The target is a thioesterase from Actinomycetota, possibly a single domain of the full protein, and the starting design is an 83-residue minibinder. Every structure and binding call here comes from prediction, and none from measurement.

Target sequence: MSGQVRTTIGVRWADLDALGHVNNATFLTYLEEARDAFMRQTLGDVFLDMVIVRIEIDYRAEIPAGTSNVEVTCALESIGTSSIRTREQILLPDGTVAAEAMTVAVVRDREARTSRPWTDDERSALGSIDT

Starting design: MDYEVFDAEISPSLVNDEVYVAEVEAKLDGKPYFAAISIPKDGDPKDAKNLSVVDLGPGFSSINVSEEVRQKLRELLIEFAEQ

The two are predicted to dock like this:
């Protein structure tokens, strides 16, 4: 396993703004899809207990009308006590990076609804894809 | 105020070449928080800006965090950055 998820996402008519480019807010939706795939693949049902607490996003290029799809990647950057950081990208078909993001997500205890440390099994699953 | 830091990290900001982002997860009086702040790369860490705090208890809220908690988390972030 490569330690990252790559997802092909179709660009929809509804994603475009009045200027004919994908709306910047929609970039976050594309990133979320790849992040959710990464979390589900790595942690199974635990992904439902994750909360995003911080995101940095750098918009590097527009996604113009006529773009059929983009590739979206999500890779583990680091593992904290109750958190993970992922580096994420949106790529145009020609390989241009349209956006890059760094996201911090925290895991919750389902019963207490507060943050909790990773279990040993969860940390092991996260670490197995880090290399 | 009693506190325990159980995760801290500093890394270059993705969006601003002039700062590091320092991040901490800590308990203050038994309650968990996440906080982040921007630390100038070429300056005094005490000039850090843009503190954000999330209460990691039920609801995961940023708007009900007391000024006392915010000030303590700012201090912890700056102290970490000064190491």
């Amino acid at each position: 396993m490569s330690g990252q998820v790559r997802t092909t996402i179709g660009v929809r008519w509804a994603d475009l703004d009045a200027l004919g480019h994908v709306n910047n807010a929609t970039f976050l939706t594309y990133l979320e899809e790849a992040r959710d795939a990464f979390m589900r693949q790595t942690l199974g049902d635990v992904f439902l207990d994750m909360v995003i607490v911080r995101i940095e996003i750098d918009y590097r290029a527009e996604i113009p009308a006529g773009t059929s799809n983009v590739e979206v990647t999500c890779a583990l950057e680091s593992i904290g006590t109750s958190s993970i950081r992922t580096r994420e990208q949106i790529l145009l078909p020609d390989g241009t990076v349209a956006a890059e993001a760094m996201t911090v997500a925290v895991v919750r205890d389902r019963e207490a609804r507060t943050s909790r440390p990773w279990t040993d099994d969860e940390r092991s699953a996260l670490g197995s894809i880090d290399t | 105020m009693d506190y325990e830091v159980f995760d801290a990290e500093i890394s270059p900001s993705l969006v601003n070449d002039e700062v590091y982002v320092a991040e901490v997860e800590a308990k203050l009086d038994g309650k968990p928080y996440f906080a982040a702040i921007s630390i100038p790369k070429d300056g005094d860490p005490k000039d850090a800006k843009n503190l954000s705090v999330v209460d990691l208890g039920p609801g995961f809220s940023s708007i009900n965090v007391s000024e006392e908690v915010r000030q303590k988390l700012r201090e912890l972030l700056i102290e970490f950055a000064e190491q």

The binder lays its strands and loops against a site made mostly of target strands. Its F34, V54, L56 and F60 cover a hydrophobic patch formed by target V51, V53, V104 and V106. Its E9 and E23 pair with target arginines, its S13–V15 loop meets target E56, and its F6, D7 and E25 lie along the target's G80–S82 loop.

Each trial makes swaps in the incumbent, the best design so far. Residues belong to the binder unless marked as the target's.

## Trial 1: L14T+G57R+F60V

L14 rests against target E56, E100, A101 and M102, and G57 grazes target R113 and T114. F60 spreads over target V51, V53, V106, R108, T114 and S115.

Predicted affinity after these swaps: sharply reduced. The complex cannot be placed reliably. Shrinking two well-packed hydrophobic side chains probably costs contact area, and R57 may also repel target R113.

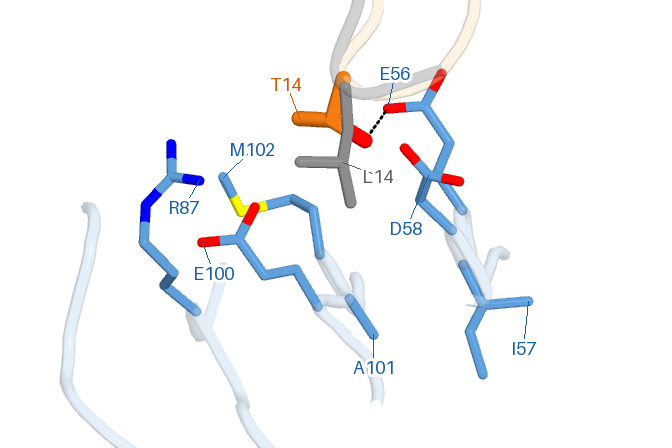
L14T near target E56, E100 and M102, with the old side chain in gray, the new in orange and target residues in blue. These views use one predicted model apiece and draw its polar contacts as dashes; the text follows the consensus of the predictions, so the two can differ.

## Trial 2: V15R+F60Q

V15, in a loop, leans on target E56 and D58, while F60 covers the target valines beside R108.

Placed in the incumbent, the pair shifts predicted binding unfavorably. R15 hydrogen-bonds to target E56 and the target I57 backbone, but Q60 only brushes target R108, and L56 loses its backbone bond to target S115. A polar amide is probably a poor substitute for a ring on this hydrophobic surface.

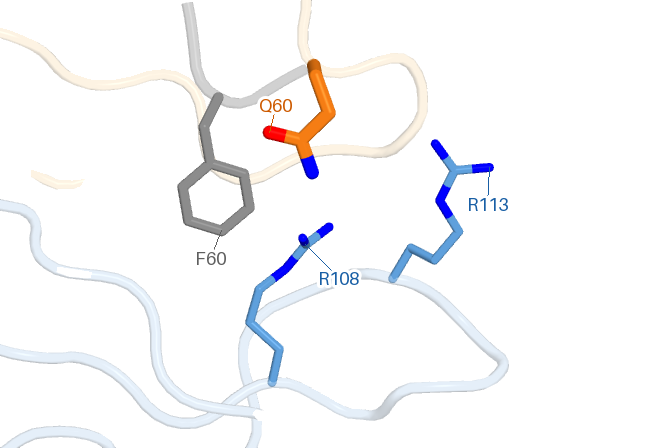
F60Q near target R108 and R113, with the old binder laid onto the new pose.

## Trial 3: V15I+G57M

V15 touches target E56 and D58, and G57 sits lightly by target R113 and T114.

Versus the incumbent, this variant is predicted to bind worse. I15 keeps the valine's partners, M57 skims target R113, and P58 settles against that arginine. The contacts do not explain the loss.

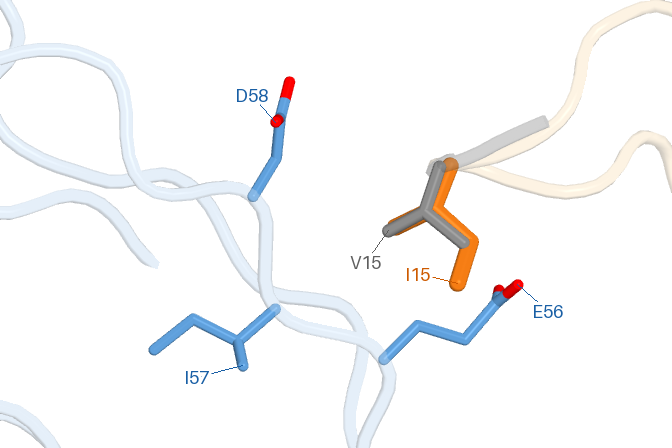
V15I beside target E56, I57 and D58.

## Trial 4: D7T+E25L+G57E

D7 lies against target G80, E25 hydrogen-bonds to target S82, and G57 is just within reach of target R113 and T114.

Computed verdict: a large loss. No trustworthy pose emerges. Leucine cannot make the side-chain bond to target S82, which may contribute, though the three swaps cannot be separated.

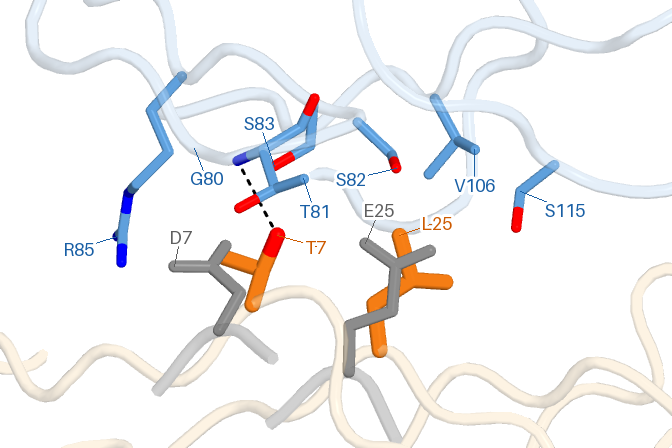
D7T and E25L around target G80, T81 and S82.

## Trial 5: F6M+V15F

F6, on the first strand, presses against target T81 and bonds to it through the backbone. V15 contacts target E56 and D58.

For this variant, we'd expect weaker binding than the incumbent's. M6 scarcely reaches target T81, while F15 gains a backbone bond to target E56 but leaves target D58. Looser packing at either position could be responsible.

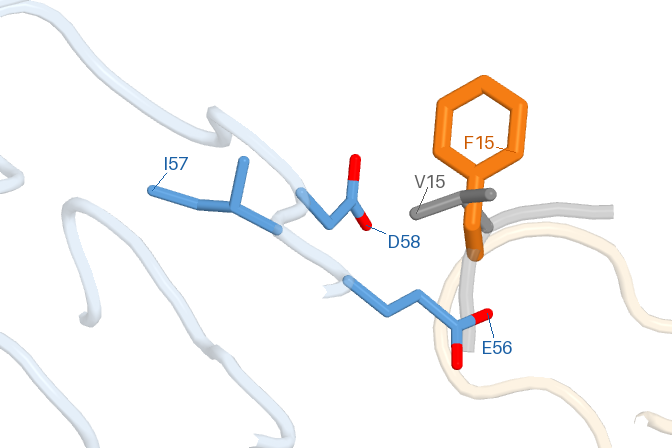
V15F beside target E56, I57 and D58.

## Trial 6: D7Y+E25Q+P58E

D7 meets target G80, E25 bonds to target S82, and P58 grazes target A112, R113 and T114.

The variant is modelled as a severely compromised binder. Y7 still meets target G80, Q25 bonds to target S82 and S83, and E58 only skims target R113. F60, however, loses target T114 and S115. A disturbed loop may contribute, but the contacts hardly account for so large a drop.

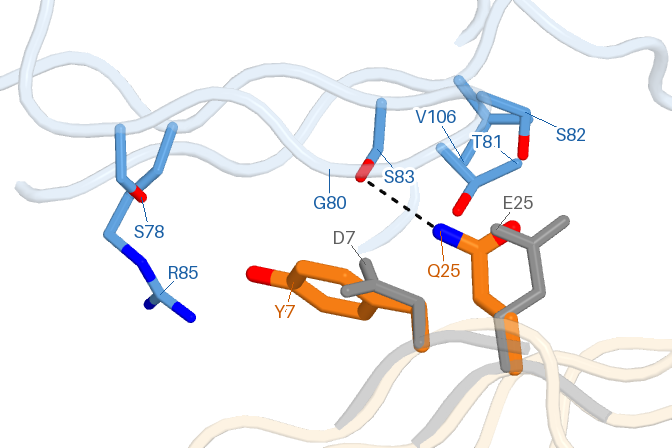
D7Y and E25Q around target G80, S82 and S83.

## Trial 7: D7E+E23Y+G57D

D7 sits on target G80, and G57 brushes target R113 and T114. E23, on the second strand, forms salt bridges with target R54 and R85.

Predicted affinity after these swaps: greatly reduced. The binder's placement becomes uncertain. One likely cost is at position 23, where neutral tyrosine cannot balance the arginines' positive charge.

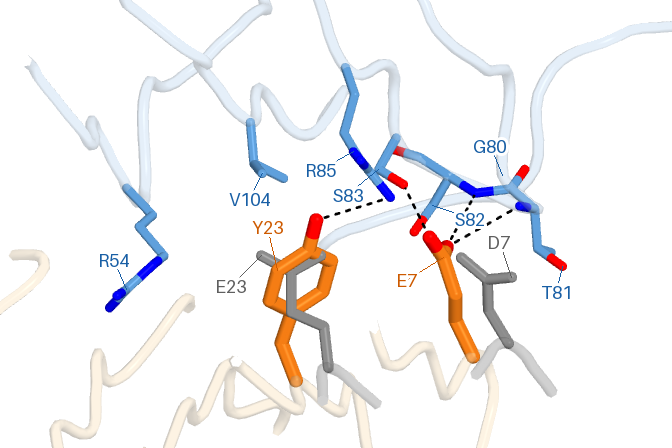
D7E and E23Y near target R54, G80 and R85.

## Trial 8: E9K+E23R

E9 hydrogen-bonds to target S78 and forms a salt bridge with target R85, while E23 bridges target R54 and R85.

In the incumbent, these swaps shift predicted binding strongly for the worse. No dependable complex is found. Both reverse a charge facing the target's arginines, probably turning attraction into repulsion.

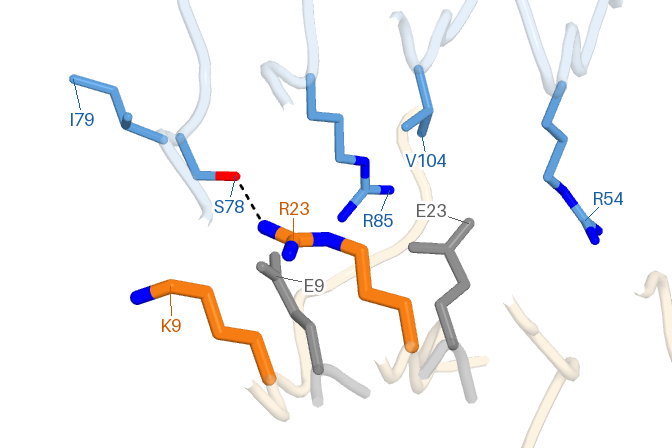
E23R and E9K near target R54, S78 and R85.

## Trial 9: L14A+E25A+F34Y

L14 nestles against target E56, E100, A101 and M102, and E25 bonds to target S82. F34, on the third strand, covers target V53, R54 and V104.

Versus the incumbent, this variant is expected to bind far worse. Its pose is unresolved. The alanines remove packing and a hydrogen-bonding group, and tyrosine may push a hydroxyl against the target valines. Any of these could matter.

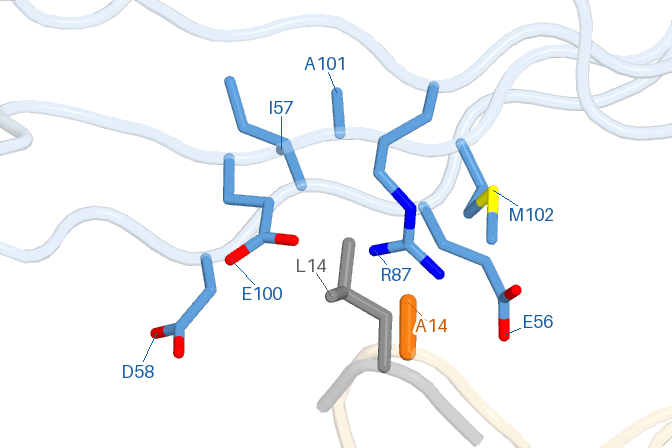
L14A near target E56, E100, A101 and M102.

## Trial 10: E23Q+E25A+F60W

E23 pairs with target R54 and R85, E25 with target S82, and F60 spans the target valines along with target R108, T114 and S115.

Computed verdict: a heavy loss. Q23 makes no salt bridges, and A25 has no lasting partner. W60 keeps the valines and target R108 but misses target T114 and S115. Glutamine nearly matches glutamate in shape, so charge may be what position 23 needs, although the other swaps also give up contacts.

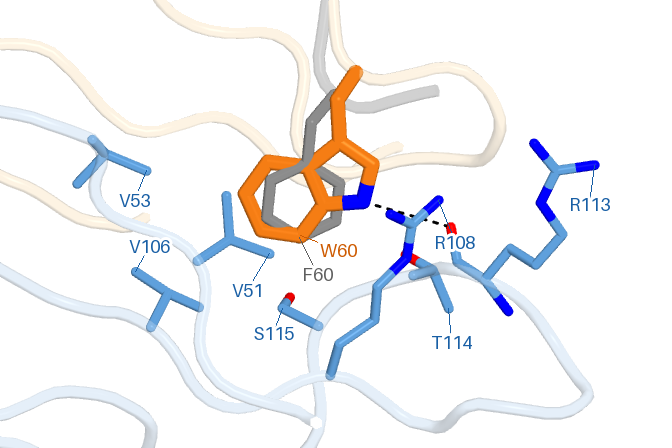
F60W among target V51, V53, V106 and R108.

## Trial 11: P58G+G59E

Both loop residues touch the target only lightly, P58 at target A112, R113 and T114, and G59 at target R113.

We'd expect this variant to bind more strongly than the incumbent, and it takes over. G58 makes a backbone-to-backbone hydrogen bond with target R113. E59 has no consistent partner, and F60 eases off target V53 and V106. Glycine is flexible and has the backbone NH that proline lacks, which may let the loop pair with the target strand, though neither swap is tested alone.

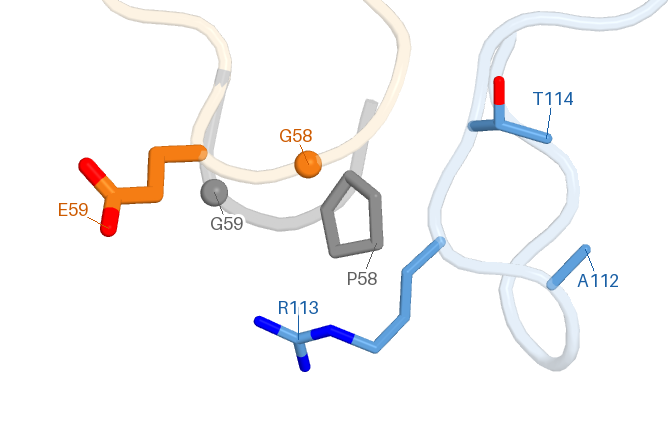
P58G and G59E beside target A112, R113 and T114.

## Trial 12: D7K+E9K+V15F

In the new incumbent, D7 touches target G80, E9 engages target S78 and R85, and V15 lies against target E56, I57 and D58.

The variant is predicted to be a badly compromised binder. It has no credible pose. As in trial 8, lysine at position 9 would face target R85, so repulsion is a plausible contributor.

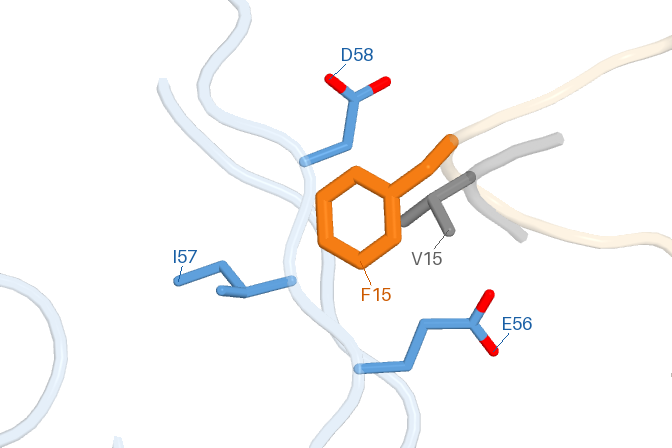
V15F near target E56, I57 and D58.

## Trial 13: F6Q+L14F

F6 rests on target T81 and bonds to it through the backbone. L14 has a backbone bond to target E56 and contacts target E56, E100 and A101.

Predicted affinity after these swaps: reduced. Q6 keeps the bond but loses the packing, while F14 reaches further, to target R87 and M102. Wider contact does not ensure a gain: the ring may fit less well, or the lost packing at target T81 may outweigh it.

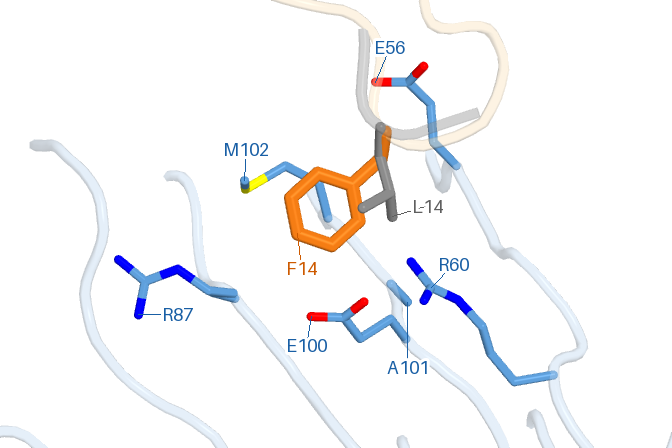
L14F among target E56, R87, E100, A101 and M102.

## Trial 14: D7Y+P32Q+F60L

D7 meets target G80, P32 skims target T114 and S115, and F60 now contacts target V51, R108 and T114.

Placed in the incumbent, these swaps shift predicted binding very unfavorably. The complex cannot be modelled with confidence. Leucine may be too small to stand in for the ring at position 60, but D7Y also appeared in the large loss of trial 6.

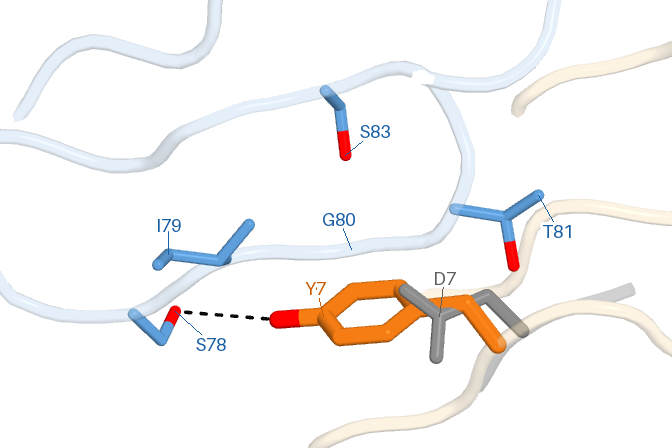
D7Y near target S78, G80 and T81.

## Trial 15: F6I+L28V+G57I

F6 packs against target T81 and bonds to it, L28 has no regular target partner, and G57 grazes target R113 and T114.

Versus the incumbent, this variant is predicted to bind better, and replaces it. I6 keeps the packing without the backbone bond, V28 stays off the target, and I57 touches it only lightly. V54 loses target V53, but E59 now forms salt bridges with target R108 and R113, and the G58 backbone bonds to target R108. The gain may come from this better-seated loop, though no single swap can be credited.

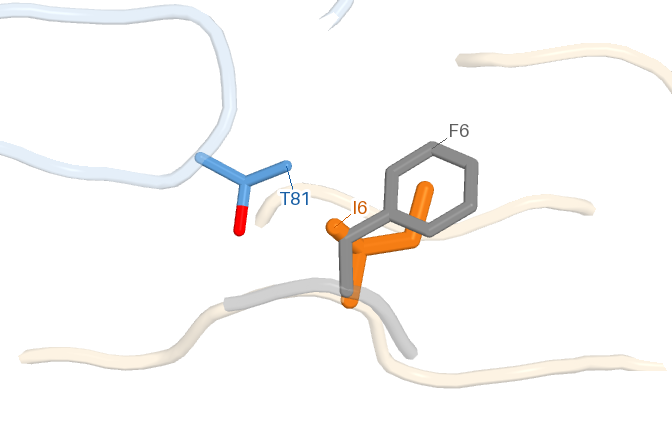
F6I beside target T81.

## Trial 16: I10M+V15K

I10 makes no sustained contact with the target, and V15 leans on target E56 and D58.

Computed verdict: about neutral, so the incumbent stays. M10 remains out of contact. K15 adds a backbone bond to target E56 and trades target D58 for target I57, without forming a salt bridge. The exchange may simply be an even one.

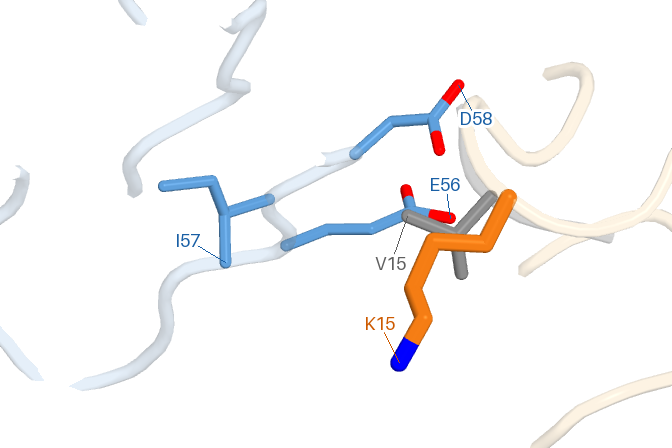
V15K beside target E56, I57 and D58.

## The resulting design

The best design is the one from trial 15, carrying F6I+L28V+G57I+P58G+G59E. It is predicted to bind far better than the start, with a confidently modelled interface.

Final design: MDYEVIDAEISPSLVNDEVYVAEVEAKVDGKPYFAAISIPKDGDPKDAKNLSVVDLIGEFSSINVSEEVRQKLRELLIEFAEQ

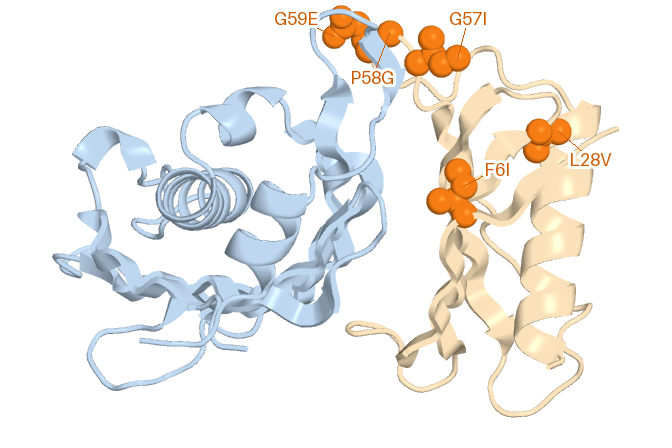
The whole final complex, with the target in pale blue, the binder in pale orange and side chains that differ from the start as orange spheres.

## What this target wants

Every trial combines swaps, so preferences at single positions are inferences. The predictions favor acidic side chains facing the target's arginines: E9 at target R85, E23 between target R54 and R85, and E59 at target R108 and R113. They also favor glycine at 58, whose backbone bonds to the target strand.

Hydrophobic packing comes from F34, L56 and F60 over the target valines, L14 near target A101, and isoleucine at 6 against target T81. D7, S13 and E25 supply hydrogen bonds to target T81, E56 and S82, respectively.

The predictions argue against neutralizing or reversing the charge at 23, putting lysine at 9, or replacing D7, L14, E25 or F60, since every variant with such a change fares worse. At position 57, only isoleucine appears in a gain, while charged residues appear only in large losses.